The target is a carrier domain-containing protein from Streptomyces, possibly one domain of a larger chain. The site spans a helical surface and the loop near the C-terminus, and the binder is a nanobody. All structures and binding outcomes here are computed by a model, and none is measured.

Target sequence: MTATPQASRTRPSAVEVRVPDRAALAAADHRERSSMLDTYVRQELGRLLGIPPQSVDTTGRPMNSLGIGSIAGLELQHRMEAALQVELNLQMLLLANSAAELVDCLAGQLGGDRTSHWSDSGVMA

Starting nanobody: EVQLVESGGGLVQTGDSLRLSCAASGSNILLYEVAWFRQAPGKQRELVARVTSTGTTGYADFAKVRFTISRDTAKQTVYLQMSSLRPEDTAVYYCAVRKSLYDYWGQGTQVTVSS

The predicted pose of the binder on its target:
Amino acid sequence: MTATPQASRTRPSAVEVRVPDRAALAAADHRERSSMLDTYVRQELGRLLGIPPQSVDTTGRPMNSLGIGSIAGLELQHRMEAALQVELNLQMLLLANSAAELVDCLAGQLGGDRTSHWSDSGVMA
Amino acid sequence: EVQLVESGGGLVQTGDSLRLSCAASGSNILLYEVAWFRQAPGKQRELVARVTSTGTTGYADFAKVRFTISRDTAKQTVYLQMSSLRPEDTAVYYCAVRKSLYDYWGQGTQVTVSS
């Protein structure tokens, strides 16, 4: 029912993928960070697949089943590395068991977990 | 949910080699930091080796020369290659993965090195 346009659905003057604010990502807890990254990853995948972000299946299929070729995968890697300021491994990204697993992995990498390395028991980190 | 399974342990003689494997259901553990730990009877569990999601490795001093941690991307498996085994390497070896909120551990695989 569309009685009145309530939400502002103005097109952004920028293009279709909105890069998340890195300070907000770093300050968020894991759940909030995952939500922000889910939004971002859906936008990137939607762009690559030519479908709306909300139509991207993030839970039901592996990343490598989405039909993303090597060239598009490298572009995705470069875009995500630039947007998130992280080092990514393309093969690991494409082998994630779902986009949601990719999001969980990214959320952990982006700085919420200060104990992400096992270094306390005699191994130099 | 993530279930880790170690394999490849057994009874071997001093000087032998073994390769331990760690695999999971429900997760591609190569997206995360994976480590091997060991625990001998009456001792604390200790880190043996670790590998990050980007492939950077770290080793305990006792393992640096004789053990190698590695990964197989296609099989989503982490290995611990153990060479020149000694009786003091006798322990239960555990695989662990550090996912964002939780650490997950396998059941362990026994390695026994006889003289």

Numbering is sequential along each chain, not by an antibody scheme. Every replacement is in the binder and is made on the running best, initially the starting design.

## Mutant 1: L101G

L101G is predicted to be harmless, with binding about unchanged. In CDR3, binder Leu101 packs against target His30, and glycine has no side chain to do so. The mutant's pose is uncertain, leaving its contacts unknown. The starting design remains the running best.

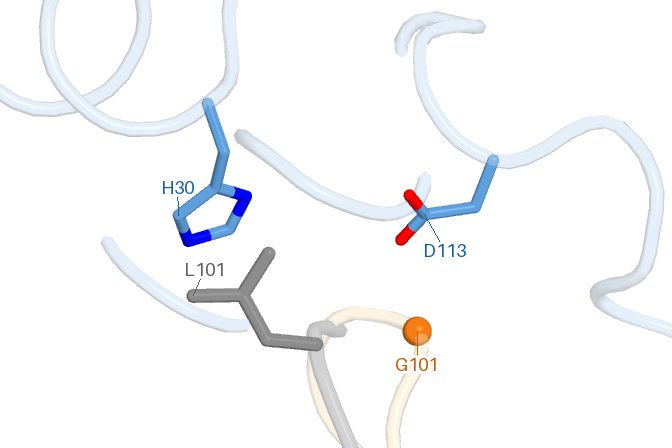
L101G, overlaid on the earlier pose near target His30 and Asp113, with the old side chain gray, the new residue orange and target residues blue. The close-ups each come from a single predicted structure, whose polar contacts are dashed; only those that persist from model to model count as bonds in the text.

## Mutant 2: Y32F

With Y32F, the modelled interaction gets weaker. Binder Tyr32, in CDR1, hydrogen-bonds to target Asp104 and rests on target Cys105. Phenylalanine lacks the hydroxyl, which may matter in this setting, but no reliable pose emerges. The replacement is not kept.

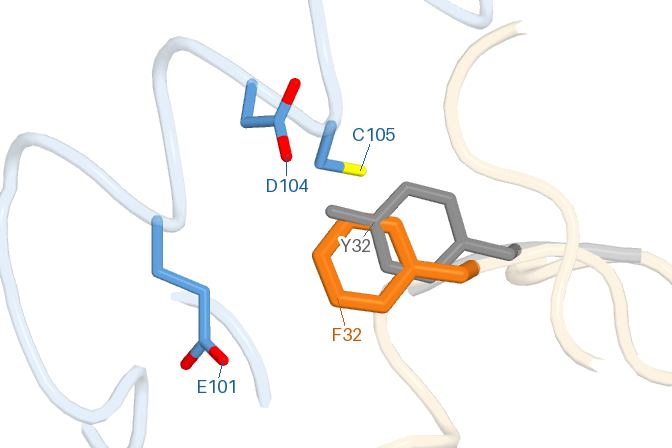
Y32F beside target Glu101, Asp104 and Cys105.

## Mutant 3: A96Y

A96Y is predicted to be harmful and is dropped. Binder Ala96, at the base of CDR3, lies against target Trp118. A tyrosine plausibly crowds the space that the tryptophan occupies, though the model cannot place this mutant with confidence.

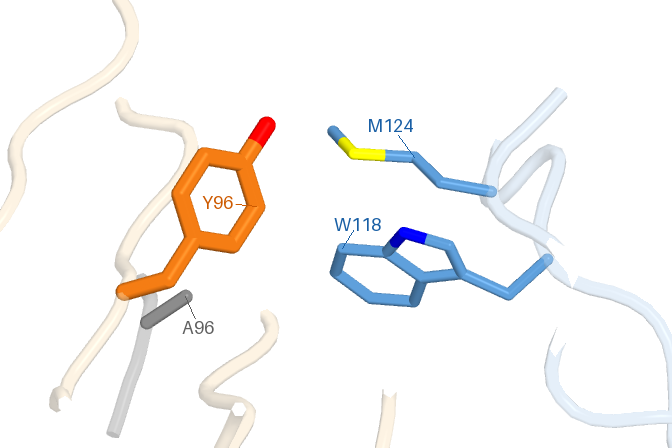
A96Y with target Trp118 and Met124.

## Mutant 4: S27N and R50G

Computed binding goes down with S27N and R50G, and neither is kept. Binder Ser27 in CDR1 hydrogen-bonds to target Glu101, while binder Arg50 in CDR2 only grazes target His117 and Trp118. With two changes and an unresolved pose, the cause is unclear.

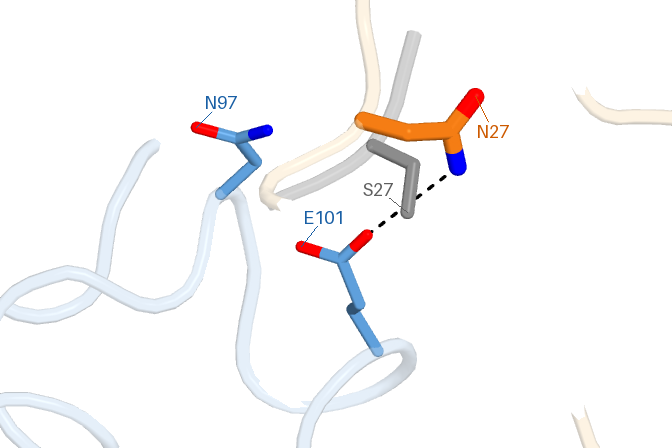
S27N near target Asn97 and Glu101.

## Mutant 5: Y32I

Y32I weakens the modelled interaction and is discarded. Isoleucine offers neither the hydroxyl that bonds to target Asp104 nor the flat ring that covers target Cys105. A branched aliphatic group may suit this surface poorly, but there is no dependable pose to confirm it.

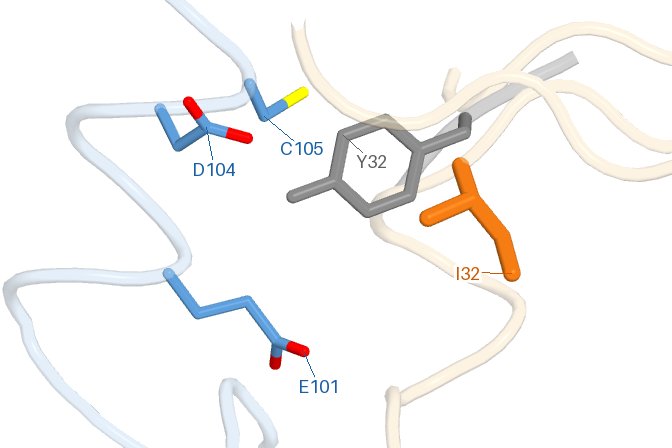
Y32I beside target Glu101, Asp104 and Cys105.

## Mutant 6: N28H, T52S and S100T

Together, N28H, T52S and S100T are predicted to be harmful, so the running best stands. Binder Asn28 hydrogen-bonds to target Glu101 and the backbone of target Leu95, and binder Ser100 to the backbone of target Asp104. Binder Thr52 only brushes target His117. Bulkier residues at 28 and 100 could disturb those bonds, although the resulting pose is uncertain.

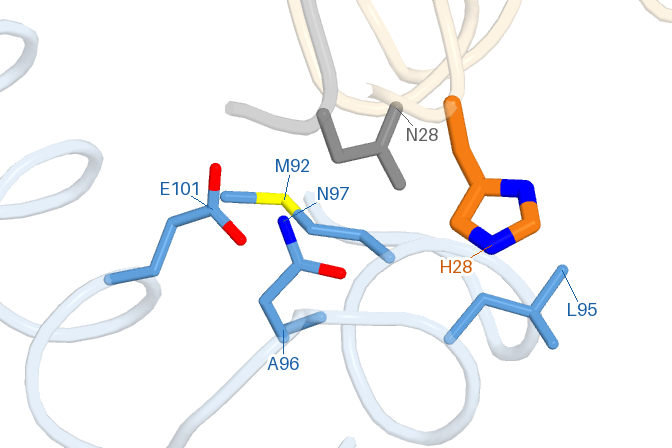
N28H among target Met92, Leu95, Ala96, Asn97 and Glu101.

## Mutant 7: L31N and E33G

L31N with E33G lowers computed binding and is not retained. Binder Leu31 nestles among target Met92, Ala96, Glu101 and Cys105, and binder Glu33 packs and hydrogen-bonds against target His117 and Trp118. Making the first polar and removing the second side chain could each be costly. The model finds no convincing pose.

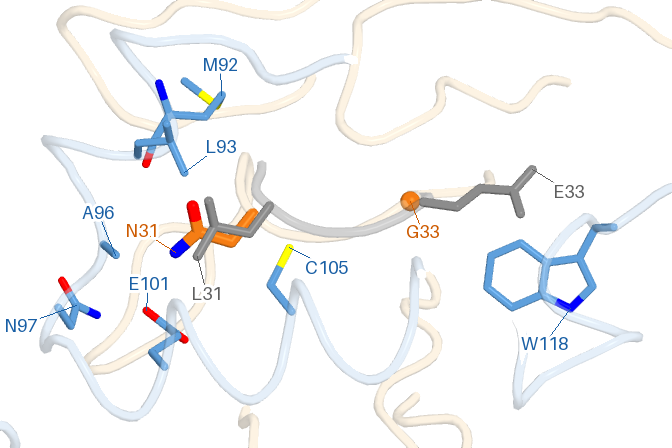
L31N and E33G, overlaid on the earlier pose, with target Met92, Leu93, Ala96, Asn97, Glu101, Cys105 and Trp118.

## Mutant 8: Y32F, L101G and Y102Q

With Y32F, L101G and Y102Q, the modelled interaction gets much stronger, and this mutant becomes the running best. Binder Phe32 gives up the hydrogen bond and packs across target Glu101, Asp104 and Cys105. Binder Gly101 hydrogen-bonds through its backbone to target His30, while position 102 has no stable contact before or after.

Nearby, binder Lys99 gains a salt bridge to target Asp104, and binder Ser100 now engages that residue through its own backbone. Binder Arg98 stops packing on target Ser116. Neither Y32F nor L101G helps alone, so the gain seems to depend on the combination or on Y102Q, which is not tested separately.

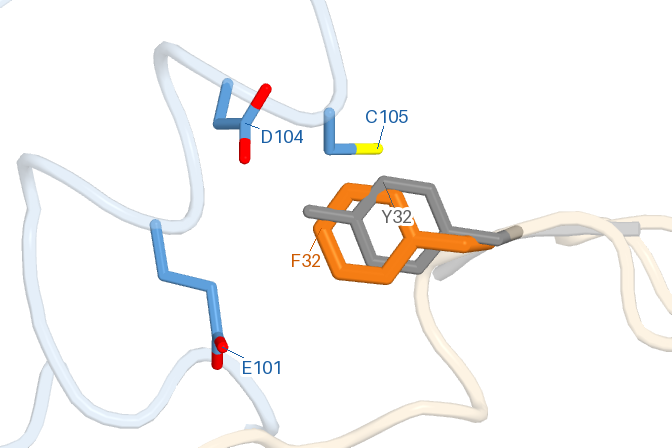
Y32F against target Glu101, Asp104 and Cys105.

## Mutant 9: S100A

Computed binding falls sharply with S100A, which is rejected. Binder Ser100 hydrogen-bonds to target Asp104 through both backbone and side chain. Alanine removes only the hydroxyl, yet no trustworthy pose remains, suggesting that this small donor helps anchor CDR3.

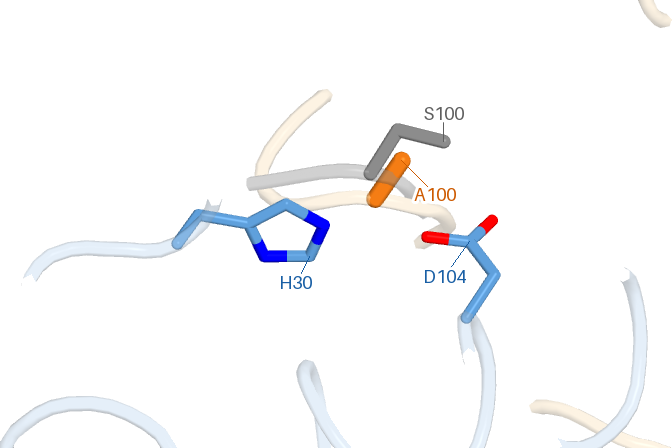
S100A near target His30 and Asp104.

## Mutant 10: R50L, R98Q and G101S

The set R50L, R98Q and G101S is predicted to be very harmful and is dropped. Binder Arg98 packs on target Trp118 and bonds to the backbone of target Ser116, binder Gly101 bonds to target His30, and binder Arg50 is peripheral. Lost positive charge or a less flexible CDR3 could be responsible, but the pose is too uncertain to say.

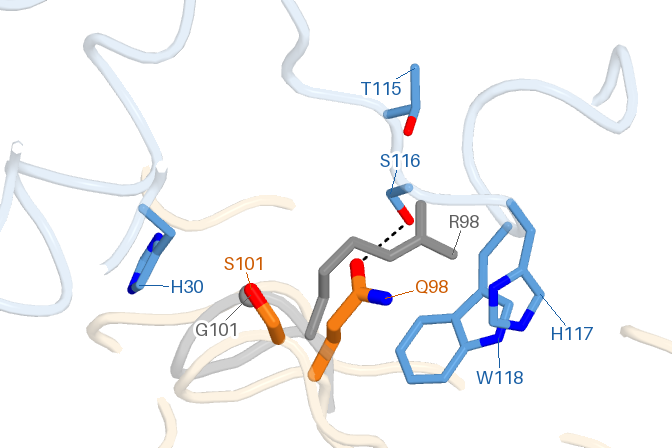
R98Q and G101S with target His30, Thr115, Ser116, His117 and Trp118.

## Mutant 11: S53R and G101N

S53R and G101N make the modelled interaction much weaker, leaving the running best unchanged. In CDR2, binder Arg53 keeps the serine's hydrogen bond to target Gln109 and adds packing there. Binder Asn101 loses the backbone bond to target His30 and hardly reaches it. Binder Lys99 gains a salt bridge to target Glu101, and binder Thr73 leaves target Leu95. The loss of glycine is a plausible cause, though it is not isolated.

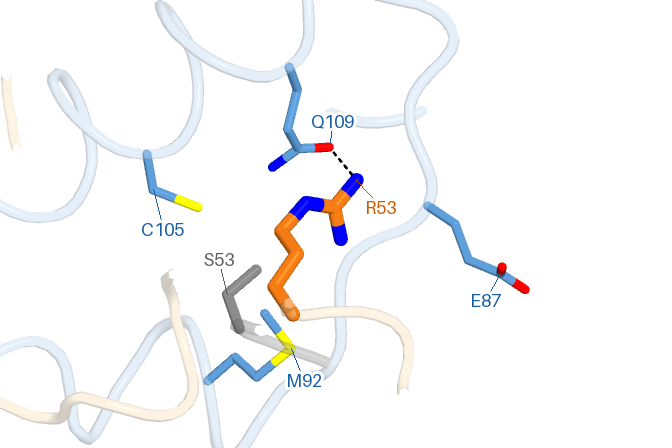
S53R with target Glu87, Met92, Cys105 and Gln109.

## Mutant 12: F32Y

Restoring tyrosine with F32Y sends computed binding far down, so binder Phe32 stays. Its ring packs on target Glu101, Asp104 and Cys105, whereas the tyrosine mutant has no well-defined pose. This reverses the preference seen in mutant 2. Perhaps the hydroxyl interferes once the altered CDR3 engages target Asp104.

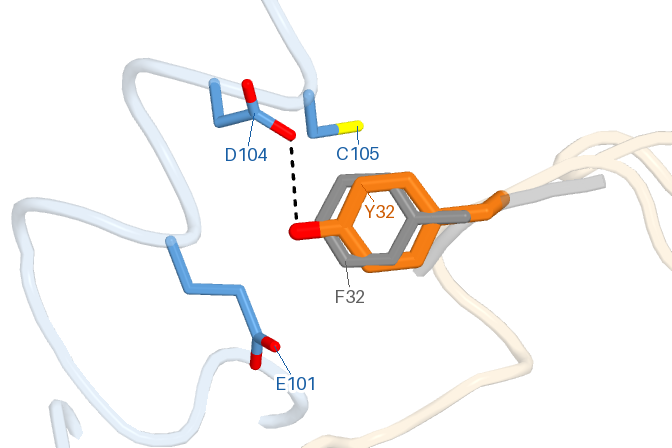
F32Y beside target Glu101, Asp104 and Cys105.

## Mutant 13: R98K

R98K is predicted to be helpful and gives a new running best. Like the arginine, binder Lys98 packs on target Trp118, but its hydrogen bond moves from the backbone of target Ser116 to that of His117. The pose shifts: binder Asp103 bonds to the backbone of target Ser119, and framework Trp105 of the binder meets target Trp118. The slimmer cation may let the target loop settle more closely.

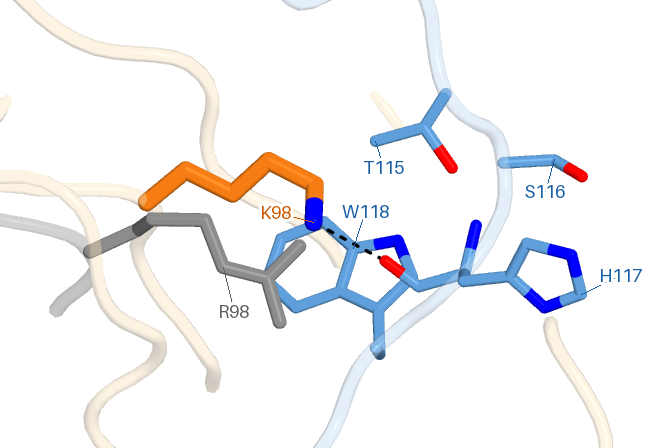
R98K with target Thr115, Ser116, His117 and Trp118.

## Mutant 14: V34T and G101L

Under V34T and G101L, computed binding drops steeply, and the pair is set aside. Binder position 34 in CDR1 skims target Trp118 either way. Binder Leu101 packs on target His30 in place of the backbone bond. Binder Lys99 switches from target Asp104 to Glu101, binder Ser100 loses its backbone bond to target Asp104, and binder Trp105 leaves target Trp118. These losses suggest that glycine supports the CDR3 shape that reaches target Asp104.

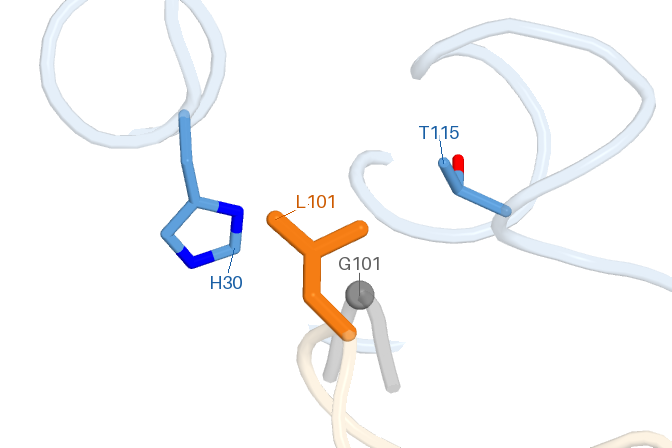
G101L near target His30 and Thr115.

## Mutant 15: S27Y and V34T

The modelled interaction gets stronger with S27Y and V34T, and both enter the running best. Binder Tyr27 loses the serine's hydrogen bond to target Glu101 and only lightly touches it and target Asn97. Binder Thr34 has no persistent contact.

The new packing lies elsewhere: binder Leu30 on target Leu95, binder Ser53 on target Met92, and binder Thr54 on target Glu87, while binder Thr73 leaves target Leu95. The benefit is probably indirect and cannot be assigned to either replacement. That V34T is tolerated here points to G101L as the problem in mutant 14.

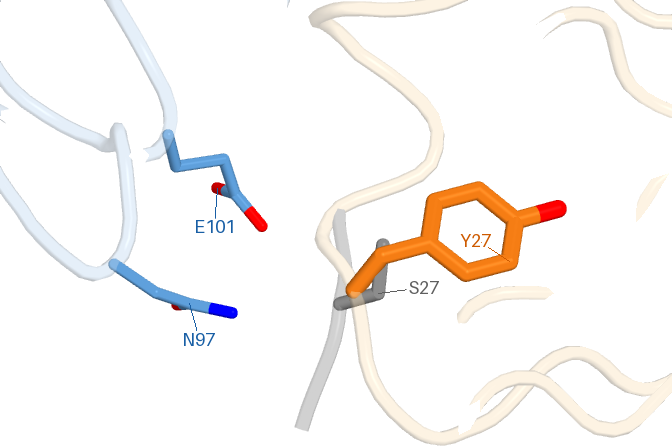
S27Y near target Asn97 and Glu101.

## Mutant 16: F32H and K98Q

F32H with K98Q is predicted to be strongly harmful, and neither is adopted. Binder His32 keeps contact with target Asp104 but loses Glu101 and Cys105. Binder Gln98 still packs on target Trp118 but bonds to the side chain of target His117 instead of its backbone. As the pose shifts, binder Asp103 trades target Ser119 for a bond to Trp118, and binder Trp105 leaves target Gly122. Both the smaller, polar ring and the lost charge may contribute.

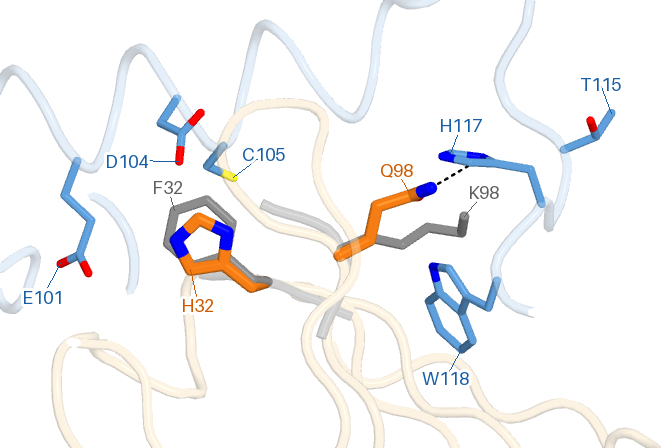
F32H and K98Q with target Glu101, Asp104, Cys105, Thr115, His117 and Trp118.

## The best design and what the predictions favor

Mutant 15 is the best overall, carrying S27Y, Y32F, V34T, R98K, L101G and Y102Q. Its predicted binding is far stronger than that of the start, and its interface is modelled with confidence.

Final nanobody: EVQLVESGGGLVQTGDSLRLSCAASGYNILLFETAWFRQAPGKQRELVARVTSTGTTGYADFAKVRFTISRDTAKQTVYLQMSSLRPEDTAVYYCAVKKSGQDYWGQGTQVTVSS

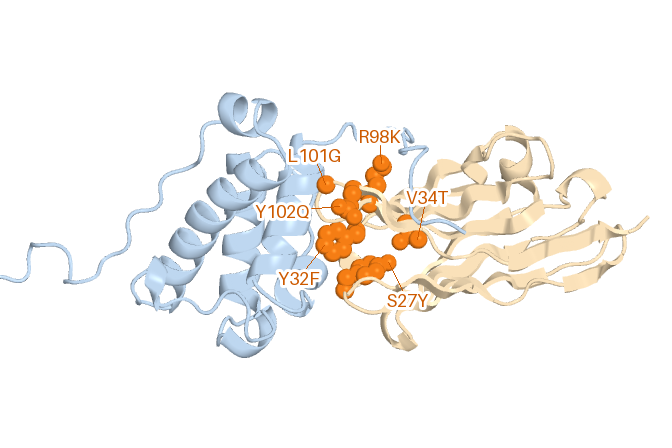
The final complex, with the target pale blue, the binder pale orange and side chains that differ from the start as orange spheres.

On the target's helical surface, the predictions favor nonpolar packing from binder Leu30, Leu31 and Phe32, beside the hydrogen bonds of binder Asn28. Target Asp104 is best met by a cation at binder position 99 and a serine hydroxyl at 100, followed by a glycine whose backbone reaches target His30. Phenylalanine at 32 is preferred to tyrosine only alongside the altered CDR3.

Target Trp118 is the other anchor, surrounded by binder Glu33, Ala35, Phe37, Ala96, Lys98 and Asp103. Here the predictions favor a small residue at 96 and lysine over arginine at 98. They argue against bulk at 96, removing the hydroxyl at 100, and polar rings at 32 once CDR3 is altered. Glutamine at 98 and replacing Gly101 also appear best avoided, although that evidence comes only from combined replacements.